# Changing an antibody Fv against a TerB family protein

Target, a TerB family tellurite resistance protein from Cytophagales: MKFENRDIFEQIGTLFYAIAAEQHVKPLEVAELKMLISRDWLPRNLDQTKSFVSDETHFILTTLDTLQAAETPARAAFNQFVGFYKLHPEVFTSDLTQRILDTARDITRIFRADNPLDNANLVALKALFSPENVNS

Starting Fv: VH: QVQLQQWGAGLLKPSETLSLTCGVYGEFDDGYYWSWVRQPPGKRLEWIGEIFYSGQTLYHPSLKSRVTISLDMSKNQFSLNLTSVTAADTAVYFCARTDGWPLGGSHPWGQGTLVTVSS VL: DIQMTQSPSFVSASVGDRVTITCRASQGVSILLAWYQQKPGKAPKLVIYAASSLQSGVPSRFSGSGSGTEFTLTISSLQPEDFATYYCQHYYLASSFGQGTKLEIK

Here is the predicted structure of the unmutated complex.
Amino acid sequence: MKFENRDIFEQIGTLFYAIAAEQHVKPLEVAELKMLISRDWLPRNLDQTKSFVSDETHFILTTLDTLQAAETPARAAFNQFVGFYKLHPEVFTSDLTQRILDTARDITRIFRADNPLDNANLVALKALFSPENVNS
Amino acid sequence: QVQLQQWGAGLLKPSETLSLTCGVYGEFDDGYYWSWVRQPPGKRLEWIGEIFYSGQTLYHPSLKSRVTISLDMSKNQFSLNLTSVTAADTAVYFCARTDGWPLGGSHPWGQGTLVTVSS
Amino acid sequence: DIQMTQSPSFVSASVGDRVTITCRASQGVSILLAWYQQKPGKAPKLVIYAASSLQSGVPSRFSGSGSGTEFTLTISSLQPEDFATYYCQHYYLASSFGQGTKLEIK
Repeated sequence: MKFENRDIFEQIGTLFYAIAAEQHVKPLEVAELKMLISRDWLPRNLDQTKSFVSDETHFILTTLDTLQAAETPARAAFNQFVGFYKLHPEVFTSDLTQRILDTARDITRIFRADNPLDNANLVALKALFSPENVNS
Repeated sequence: QVQLQQWGAGLLKPSETLSLTCGVYGEFDDGYYWSWVRQPPGKRLEWIGEIFYSGQTLYHPSLKSRVTISLDMSKNQFSLNLTSVTAADTAVYFCARTDGWPLGGSHPWGQGTLVTVSS
Repeated sequence: DIQMTQSPSFVSASVGDRVTITCRASQGVSILLAWYQQKPGKAPKLVIYAASSLQSGVPSRFSGSGSGTEFTLTISSLQPEDFATYYCQHYYLASSFGQGTKLEIK
């Protein structure tokens, strides 16, 4: 359920595409992005019963191809993810959001190596994923 | 460069359906949210909901059962329908463009339309 | 449902004064908060987004701060055109506005 939902991992792929596409003036090299994501999203030994992460990684990677072929604008892809999160915040556990943030940080470093300006996408994601204060 | 203009009927009877349309003019970018907000006379702004170009919607829980926001990409328009109106729905209704990236607010706004629900 | 409470409801001030308006959320909203200025008969105008980011075209005398549940809007030296009603808005998931703060000339 948590990591088996195709829709969740396609949205995560949409977010990674948005972050990578925003960083380049030239067309995005999807092969490099796929290699980074495959490295970061290899099965982690958090729970042996969750070894199905490889299927979820496939959903992320195929989404990148679809969005690249459609020449989807970075803003549209980012806002697509934000809208999905707003409708289904409960499926984004703290472990999942940390994985997403770690990969988003890696994408930013690799694709923006010479641009230290702003981390607006990372700030936005941290704000979105921040746990609320406990029941206020 | 982007401008919003809105139109629709401003005088309704109880139980009727409120229907407003917002046109988007100038540079159009389909990566934004399109929102409706209302303001009862002399009272606070009330967020109604938003729509994304995919057709995905999010509504305020207090209005969800009565509200529908729709998008027509071929006309660069989005609309608000609110069913079963009462005097409590009397307000100035605004459309607005909303940007979630990077967590922007709502701008620009339409000019506003006063909708009065008579007794 | 996250409720937004502004204080004070009214501010009477003179040109040149420093004015601070506060906004409190019933639950944490991180930095997902905007401030709007509204004049009678007009649509709201975005002033601050993401708690502290100044919208393009807004004078630098406006500033915002806060995160979580407590937020402030500050006008460092009040000008005649700043007399208006100010609203905060959270947009964490669904959205809601504060009740407003009317800023009047003294």

The site centres on the target helix running through Arg75, Asn79 and Lys86, with a second helical patch around Ala124 and Ala127. Numbering is sequential along each chain. Binder residues are marked heavy or light, and unmarked residues are the target's.

All structures and effects here are computed, with no experimental confirmation. Each mutant is built on and compared with the incumbent, the best design so far.

## Heavy F52N + W101R

Q: Heavy Phe52 rests against Ala76, Asn79 and Gln80. Heavy Trp101 contacts Glu22 and Phe78 and hydrogen-bonds to Arg75, Asn79 and Asn121. What is the impact of F52N + W101R?

A: Predicted binding strength decreases sharply, and the starting design stays. The mutant cannot be placed reliably. Losing both aromatic surfaces may be too much in this background.

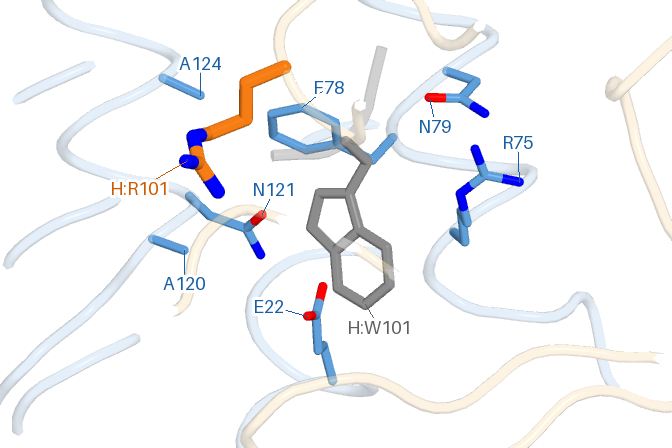
Heavy W101R near Glu22, Arg75 and Phe78, with the old side chain gray, the new one orange and target residues blue. Throughout, dashed lines are the polar contacts of just the one model drawn; the text goes by what most predictions agree on, which may be fewer bonds.

## Heavy Y33F + G100N

Q: Heavy Tyr33 hydrogen-bonds to the backbones of Asn79 and Gly83, and the heavy Gly100 backbone bonds to Asn79. Does Y33F + G100N do anything to binding?

A: Yes, it strengthens predicted binding, and both changes carry forward. Heavy Phe33 still covers Asn79 and Gly83, heavy Asn100 meets Val82, and light Leu32 reaches Leu128. Added nonpolar contact may outweigh the lost hydrogen bonds.

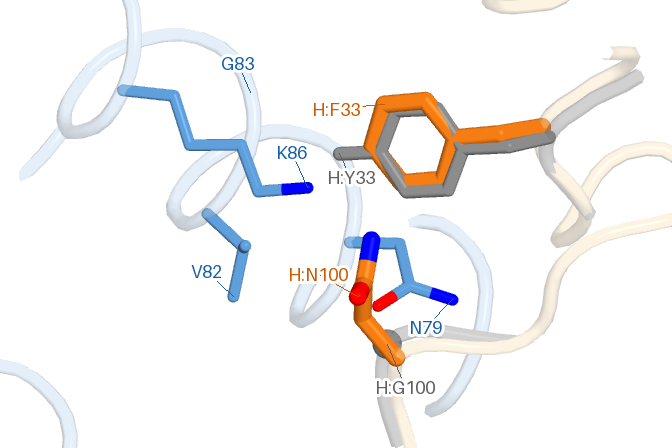
Heavy Y33F + G100N with Asn79, Val82, Gly83 and Lys86.

## Heavy F52N + T57A

Q: Heavy Phe52 lies against Asn79 and Gln80, while heavy Thr57 grazes Leu87. Which direction does binding move with F52N + T57A?

A: Upward in the prediction, making this the incumbent. Heavy Asn52 hydrogen-bonds to Asn79, and heavy Ala57 remains peripheral. Heavy CDR1 gains backbone bonds to Arg75 and Asn79, though heavy Gln56 loses its bond to Gly83. Amide pairing plausibly helps, but neither change is tested alone.

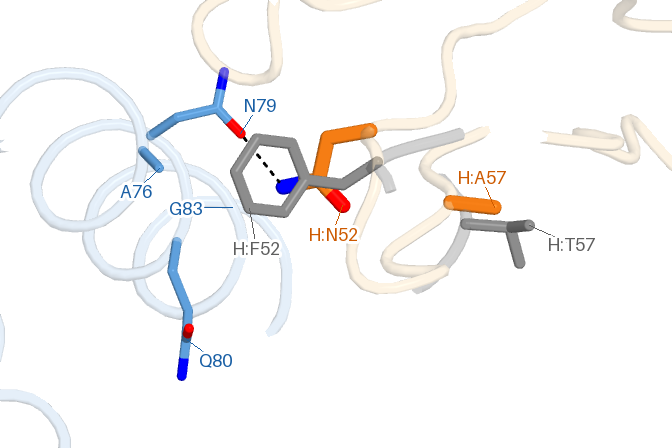
Heavy F52N + T57A with Ala76, Asn79, Gln80 and Gly83.

## Heavy Y53F + light L32F + Y92D + L93V

Q: Heavy Tyr53 hydrogen-bonds to Ala76 and Gln80. Light Leu32 touches Ala127, light Tyr92 covers Leu128 and Pro131, and light Leu93 spans Tyr85, Lys86 and Pro89. Do these changes impair binding?

A: Yes, predicted binding is severely impaired, and the incumbent stands. Heavy Phe53 loses the hydrogen bonds, light Asp92 is nearly detached, light Val93 retains only Lys86, and light CDR1 releases Pro131. Together these losses probably outweigh light Phe32 reaching Leu128.

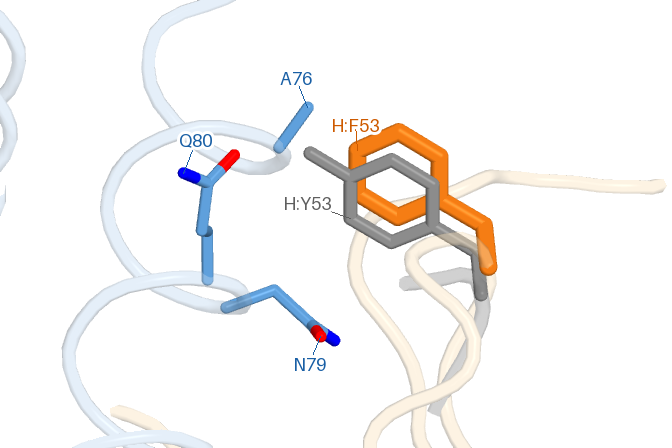
Heavy Y53F with Ala76, Asn79 and Gln80.

## Heavy F33Y + P102Q

Q: Heavy Phe33 covers Asn79, Val82 and Gly83, and heavy Pro102 touches Ala120. What is the impact of F33Y + P102Q?

A: Modelled binding strength decreases steeply, so neither change is kept. No dependable complex emerges. The starting design accommodates heavy Tyr33, so lost proline rigidity in CDR3 is a suspect, though an unproven one.

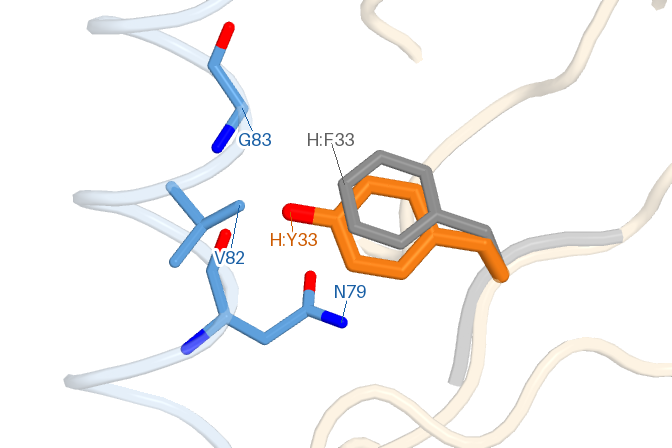
Heavy F33Y laid onto the earlier design's pose, beside Asn79, Val82 and Gly83.

## Heavy Y53H + W101R

Q: Heavy Tyr53 bonds to Ala76 and Gln80. Heavy Trp101 contacts Phe78 and Asn121, and its backbone bonds to Arg75. Does Y53H + W101R do anything to binding?

A: Yes, it greatly weakens predicted binding, and the incumbent remains. The mutant's placement is too uncertain for contacts to explain why.

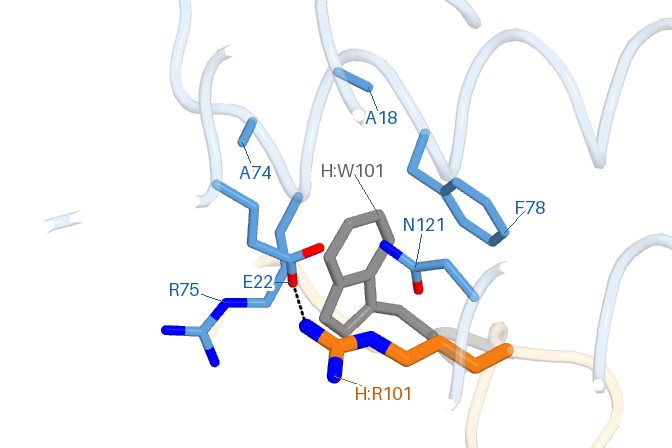
Heavy W101R with Glu22, Arg75, Phe78 and Asn121.

## Heavy D30E + light L32N

Q: Heavy Asp30 sits against Ala76, and light Leu32 against Ala127. Which direction does binding move with these changes?

A: Downward in the prediction, so both are dropped. Heavy Glu30 adds a backbone bond to Asn79, and light Asn32 bonds to the Ala127 backbone. However, heavy Tyr53 loses Ala76 and Gln80, which may cost more than the new bonds supply.

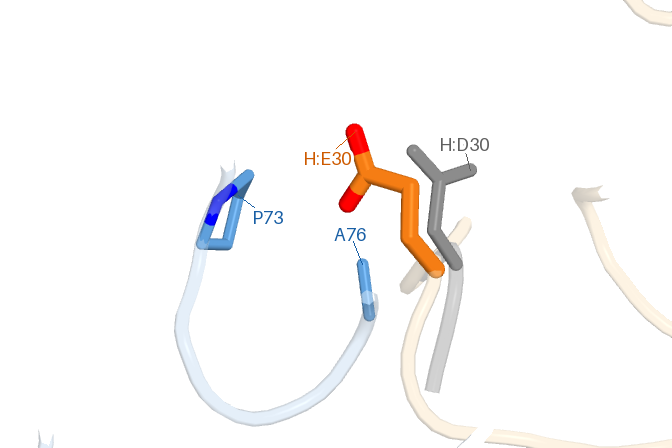
Heavy D30E with Pro73 and Ala76.

## Heavy D30L + light Y92A

Q: Heavy Asp30 touches Ala76, and light Tyr92 covers Leu128 and Pro131. Does this pair impair binding?

A: No, predicted binding is left about intact, and the incumbent stays. Heavy Leu30 keeps Ala76, light Ala92 makes only glancing contact, and light CDR1 lets go of Pro131. That edge may be dispensable, or the leucine may compensate.

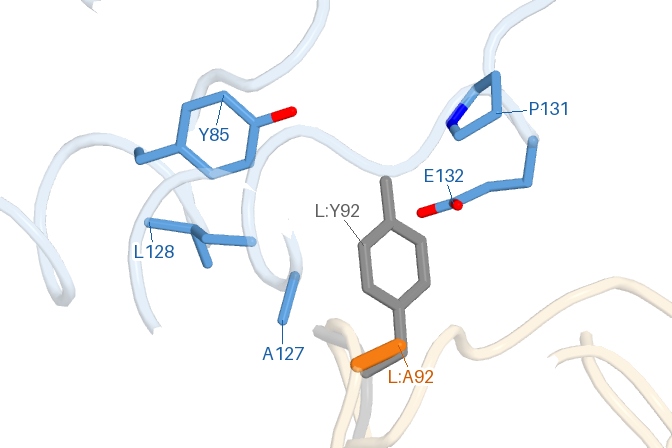
Light Y92A with Ala127, Leu128 and Pro131.

## Heavy N52S + light L32F

Q: Heavy Asn52 hydrogen-bonds to Asn79, and light Leu32 touches Ala127. What is the impact of replacing them with serine and phenylalanine?

A: Predicted binding strength decreases, and neither is retained. Light Phe32 adds Leu128, but heavy Ser52 has no lasting contact, and heavy CDR1 loses backbone bonds to Arg75 and Asn79. Serine is probably too short to replace the amide.

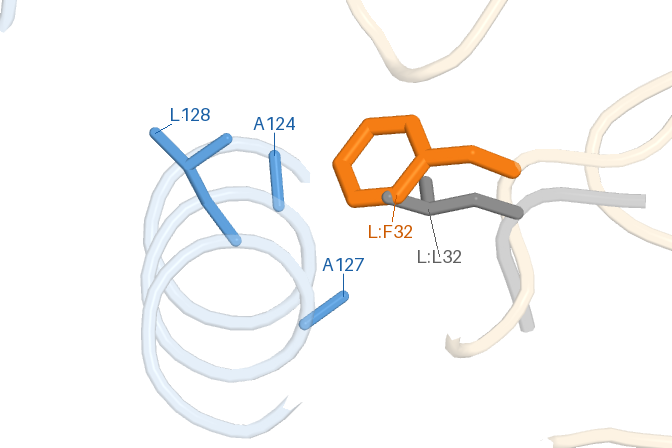
Light L32F with Ala124, Ala127 and Leu128.

## Heavy Y32Q + light L32Y

Q: The heavy Tyr32 backbone bonds to Asn79, and light Leu32 meets Ala127. Do these changes do anything to binding?

A: Yes, they weaken modelled binding, leaving the incumbent in place. Heavy Gln32 preserves the backbone bond and light Tyr32 adds Leu128, but heavy Asp30 and heavy Tyr53 both leave Ala76. Either change might shift the fit.

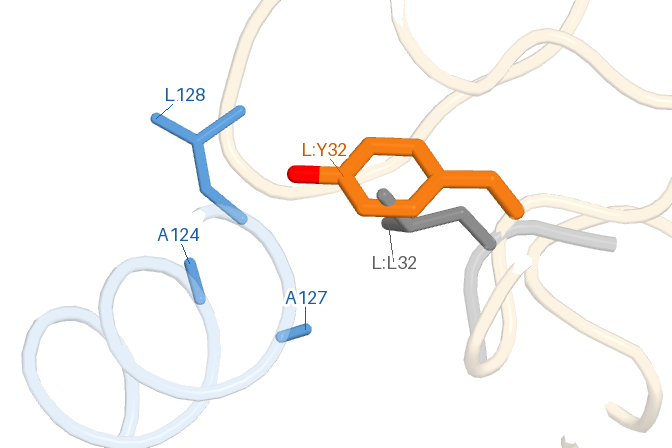
Light L32Y with Ala124, Ala127 and Leu128.

## Heavy F33I + L103Y

Q: Heavy Phe33 spans Asn79, Val82 and Gly83, while heavy Leu103 lies on Val123 and Ala124. Which direction does binding move with F33I + L103Y?

A: Predicted binding moves downward, and the mutant is set aside. Heavy Ile33 keeps only Asn79, heavy Tyr103 moves to Ala120, and heavy CDR1 loses backbone bonds. A flat ring likely covers the helix at Gly83 better than a branched side chain.

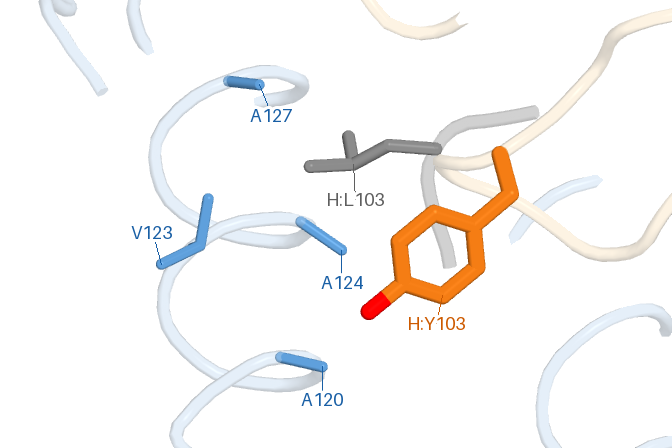
Heavy L103Y with Ala120, Val123, Ala124 and Ala127.

## Heavy D99T + N100W + light Y92L + L93R

Q: Heavy Asp99 forms a salt bridge with Arg75, and heavy Asn100 skims Phe78, Val82 and Lys86. Light Tyr92 covers Leu128 and Pro131, and light Leu93 spans Tyr85, Lys86 and Pro89. Do these changes impair binding?

A: Yes, predicted binding is impaired, and none carries forward. Heavy Trp100 reaches Phe78, Val82 and Leu128, and light Arg93 bonds to the Leu128 backbone. These gains apparently fail to repay the lost salt bridge, light-chain packing and heavy CDR1 backbone bonds.

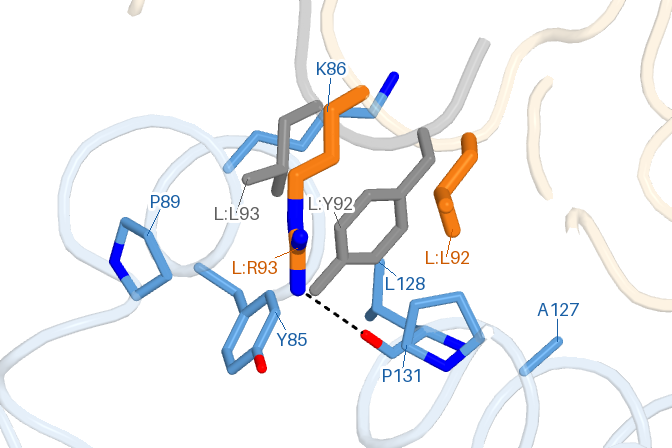
Light L93R + Y92L with Tyr85, Lys86, Pro89, Leu128 and Pro131.

## Heavy L58R + N100L

Q: Heavy Leu58 rests on Lys86 and Leu87, and heavy Asn100 only brushes the target. What is the impact of L58R + N100L?

A: Computed binding strength decreases, so the incumbent holds. Heavy Leu100 meets Val82, and heavy Arg58 bonds to the Lys86 backbone but gives up Leu87. Trading hydrophobic contact for positive charge beside a lysine may be unfavorable.

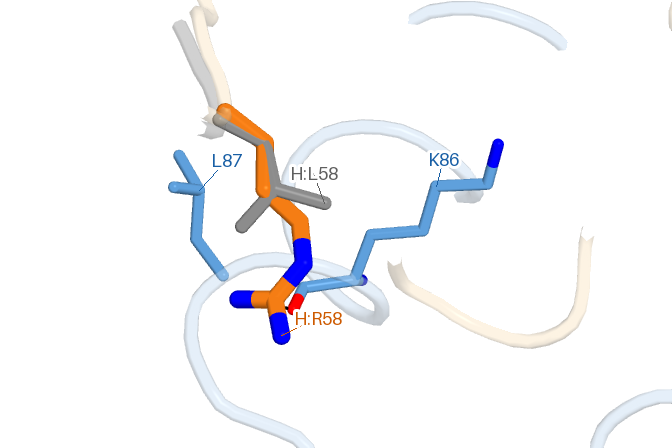
Heavy L58R with Lys86 and Leu87.

## Heavy N52D + light G28V

Q: Heavy Asn52 bonds to Asn79, and light Gly28 grazes Pro131 and Glu132. Does this pair do anything to binding?

A: Yes, it weakens predicted binding drastically and is discarded. Light Val28 settles against Pro131 and Glu132, but heavy Asp52 loses the hydrogen bond, and heavy Asp29 loses its salt bridge to Arg75. Aspartate lacks the amide's hydrogen-bond donor, a plausible cause.

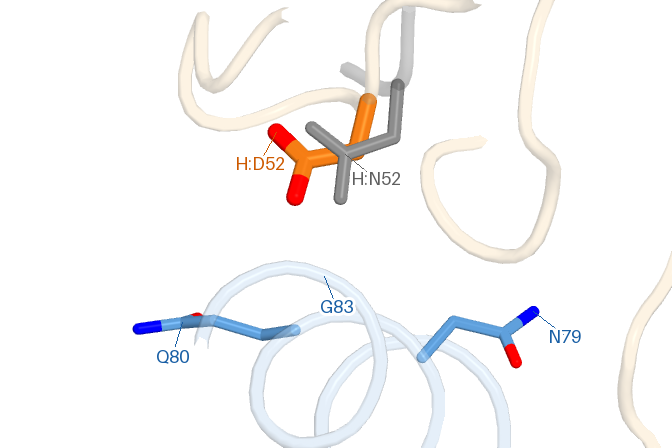
Heavy N52D with Asn79, Gln80 and Gly83.

## Heavy Y53H + N100G + W101R + light Y91L

Q: Heavy Tyr53 bonds to Ala76 and Gln80, heavy Asn100 brushes the target, and heavy Trp101 contacts Arg75, Phe78 and Asn121. Light Tyr91 has no stable contact. Which direction does binding move with these changes?

A: Upward in the prediction, and all are kept. Heavy Arg101 forms a salt bridge with Glu22, bonds to Asn121 and lies along Phe78, Ala120 and Ala124, despite the like charge of nearby Arg75. Heavy His53 keeps the Ala76 bond, while heavy Ser54 bonds to Gln80.

Heavy Y53H + W101R fares badly without the other changes, so heavy Gly100, light Leu91 or both matter, though each scarcely meets the target. They may let the loop seat the arginine. Glycine is no guarantee, since the first mutant has it too.

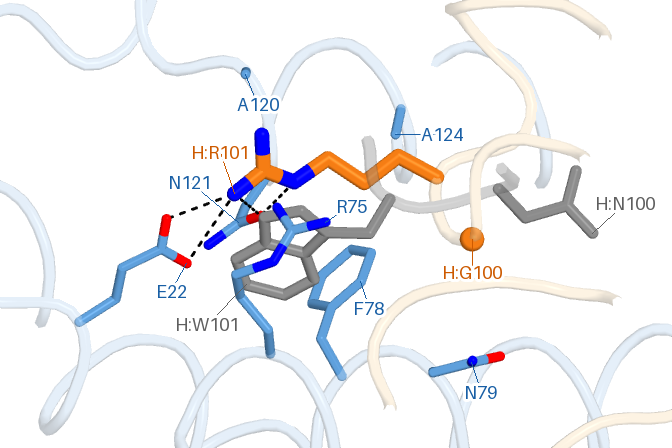
Heavy W101R + N100G with Glu22, Arg75, Phe78 and Asn121.

## What this target wants

The best design carries heavy Y33F + F52N + Y53H + T57A + W101R and light Y91L. Its modelled interface is confident, and its predicted binding is far better than the start's.

Final Fv: VH: QVQLQQWGAGLLKPSETLSLTCGVYGEFDDGYFWSWVRQPPGKRLEWIGEINHSGQALYHPSLKSRVTISLDMSKNQFSLNLTSVTAADTAVYFCARTDGRPLGGSHPWGQGTLVTVSS VL: DIQMTQSPSFVSASVGDRVTITCRASQGVSILLAWYQQKPGKAPKLVIYAASSLQSGVPSRFSGSGSGTEFTLTISSLQPEDFATYYCQHLYLASSFGQGTKLEIK

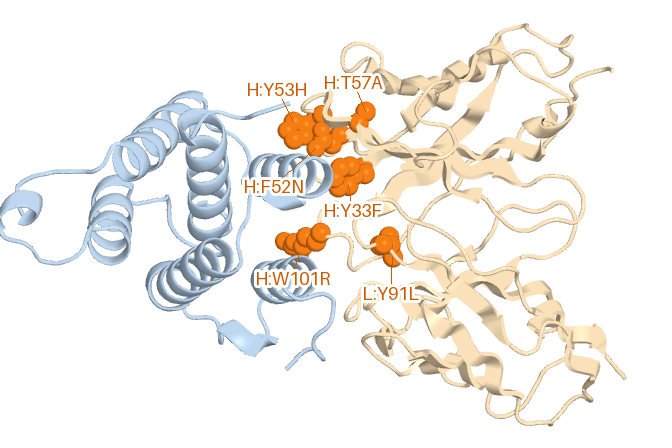
The final complex, with the target pale blue, the binder pale orange and side chains that differ from the start as orange spheres.

The predictions favor polar partners along the central helix: an amide at heavy 52 for Asn79, a hydrogen-bonding ring at heavy 53 for Ala76, and acids at heavy 29 and 50 for Arg75 and Lys86. They favor nonpolar cover nearby, with phenylalanine at heavy 33 over Val82 and Gly83, and leucines at heavy 58, heavy 103, light 32 and light 93. Heavy 101 can be tryptophan or, with suitable neighbors, an arginine reaching Glu22.

They disfavor mutants with serine or aspartate at heavy 52, arginine at heavy 58, glutamine at heavy 102, or aromatics at light 32. Because changes always come in groups, these preferences are inferences. Added contacts often accompany poorer predictions when the heavy chain's hold around Ala76 and Asn79 loosens.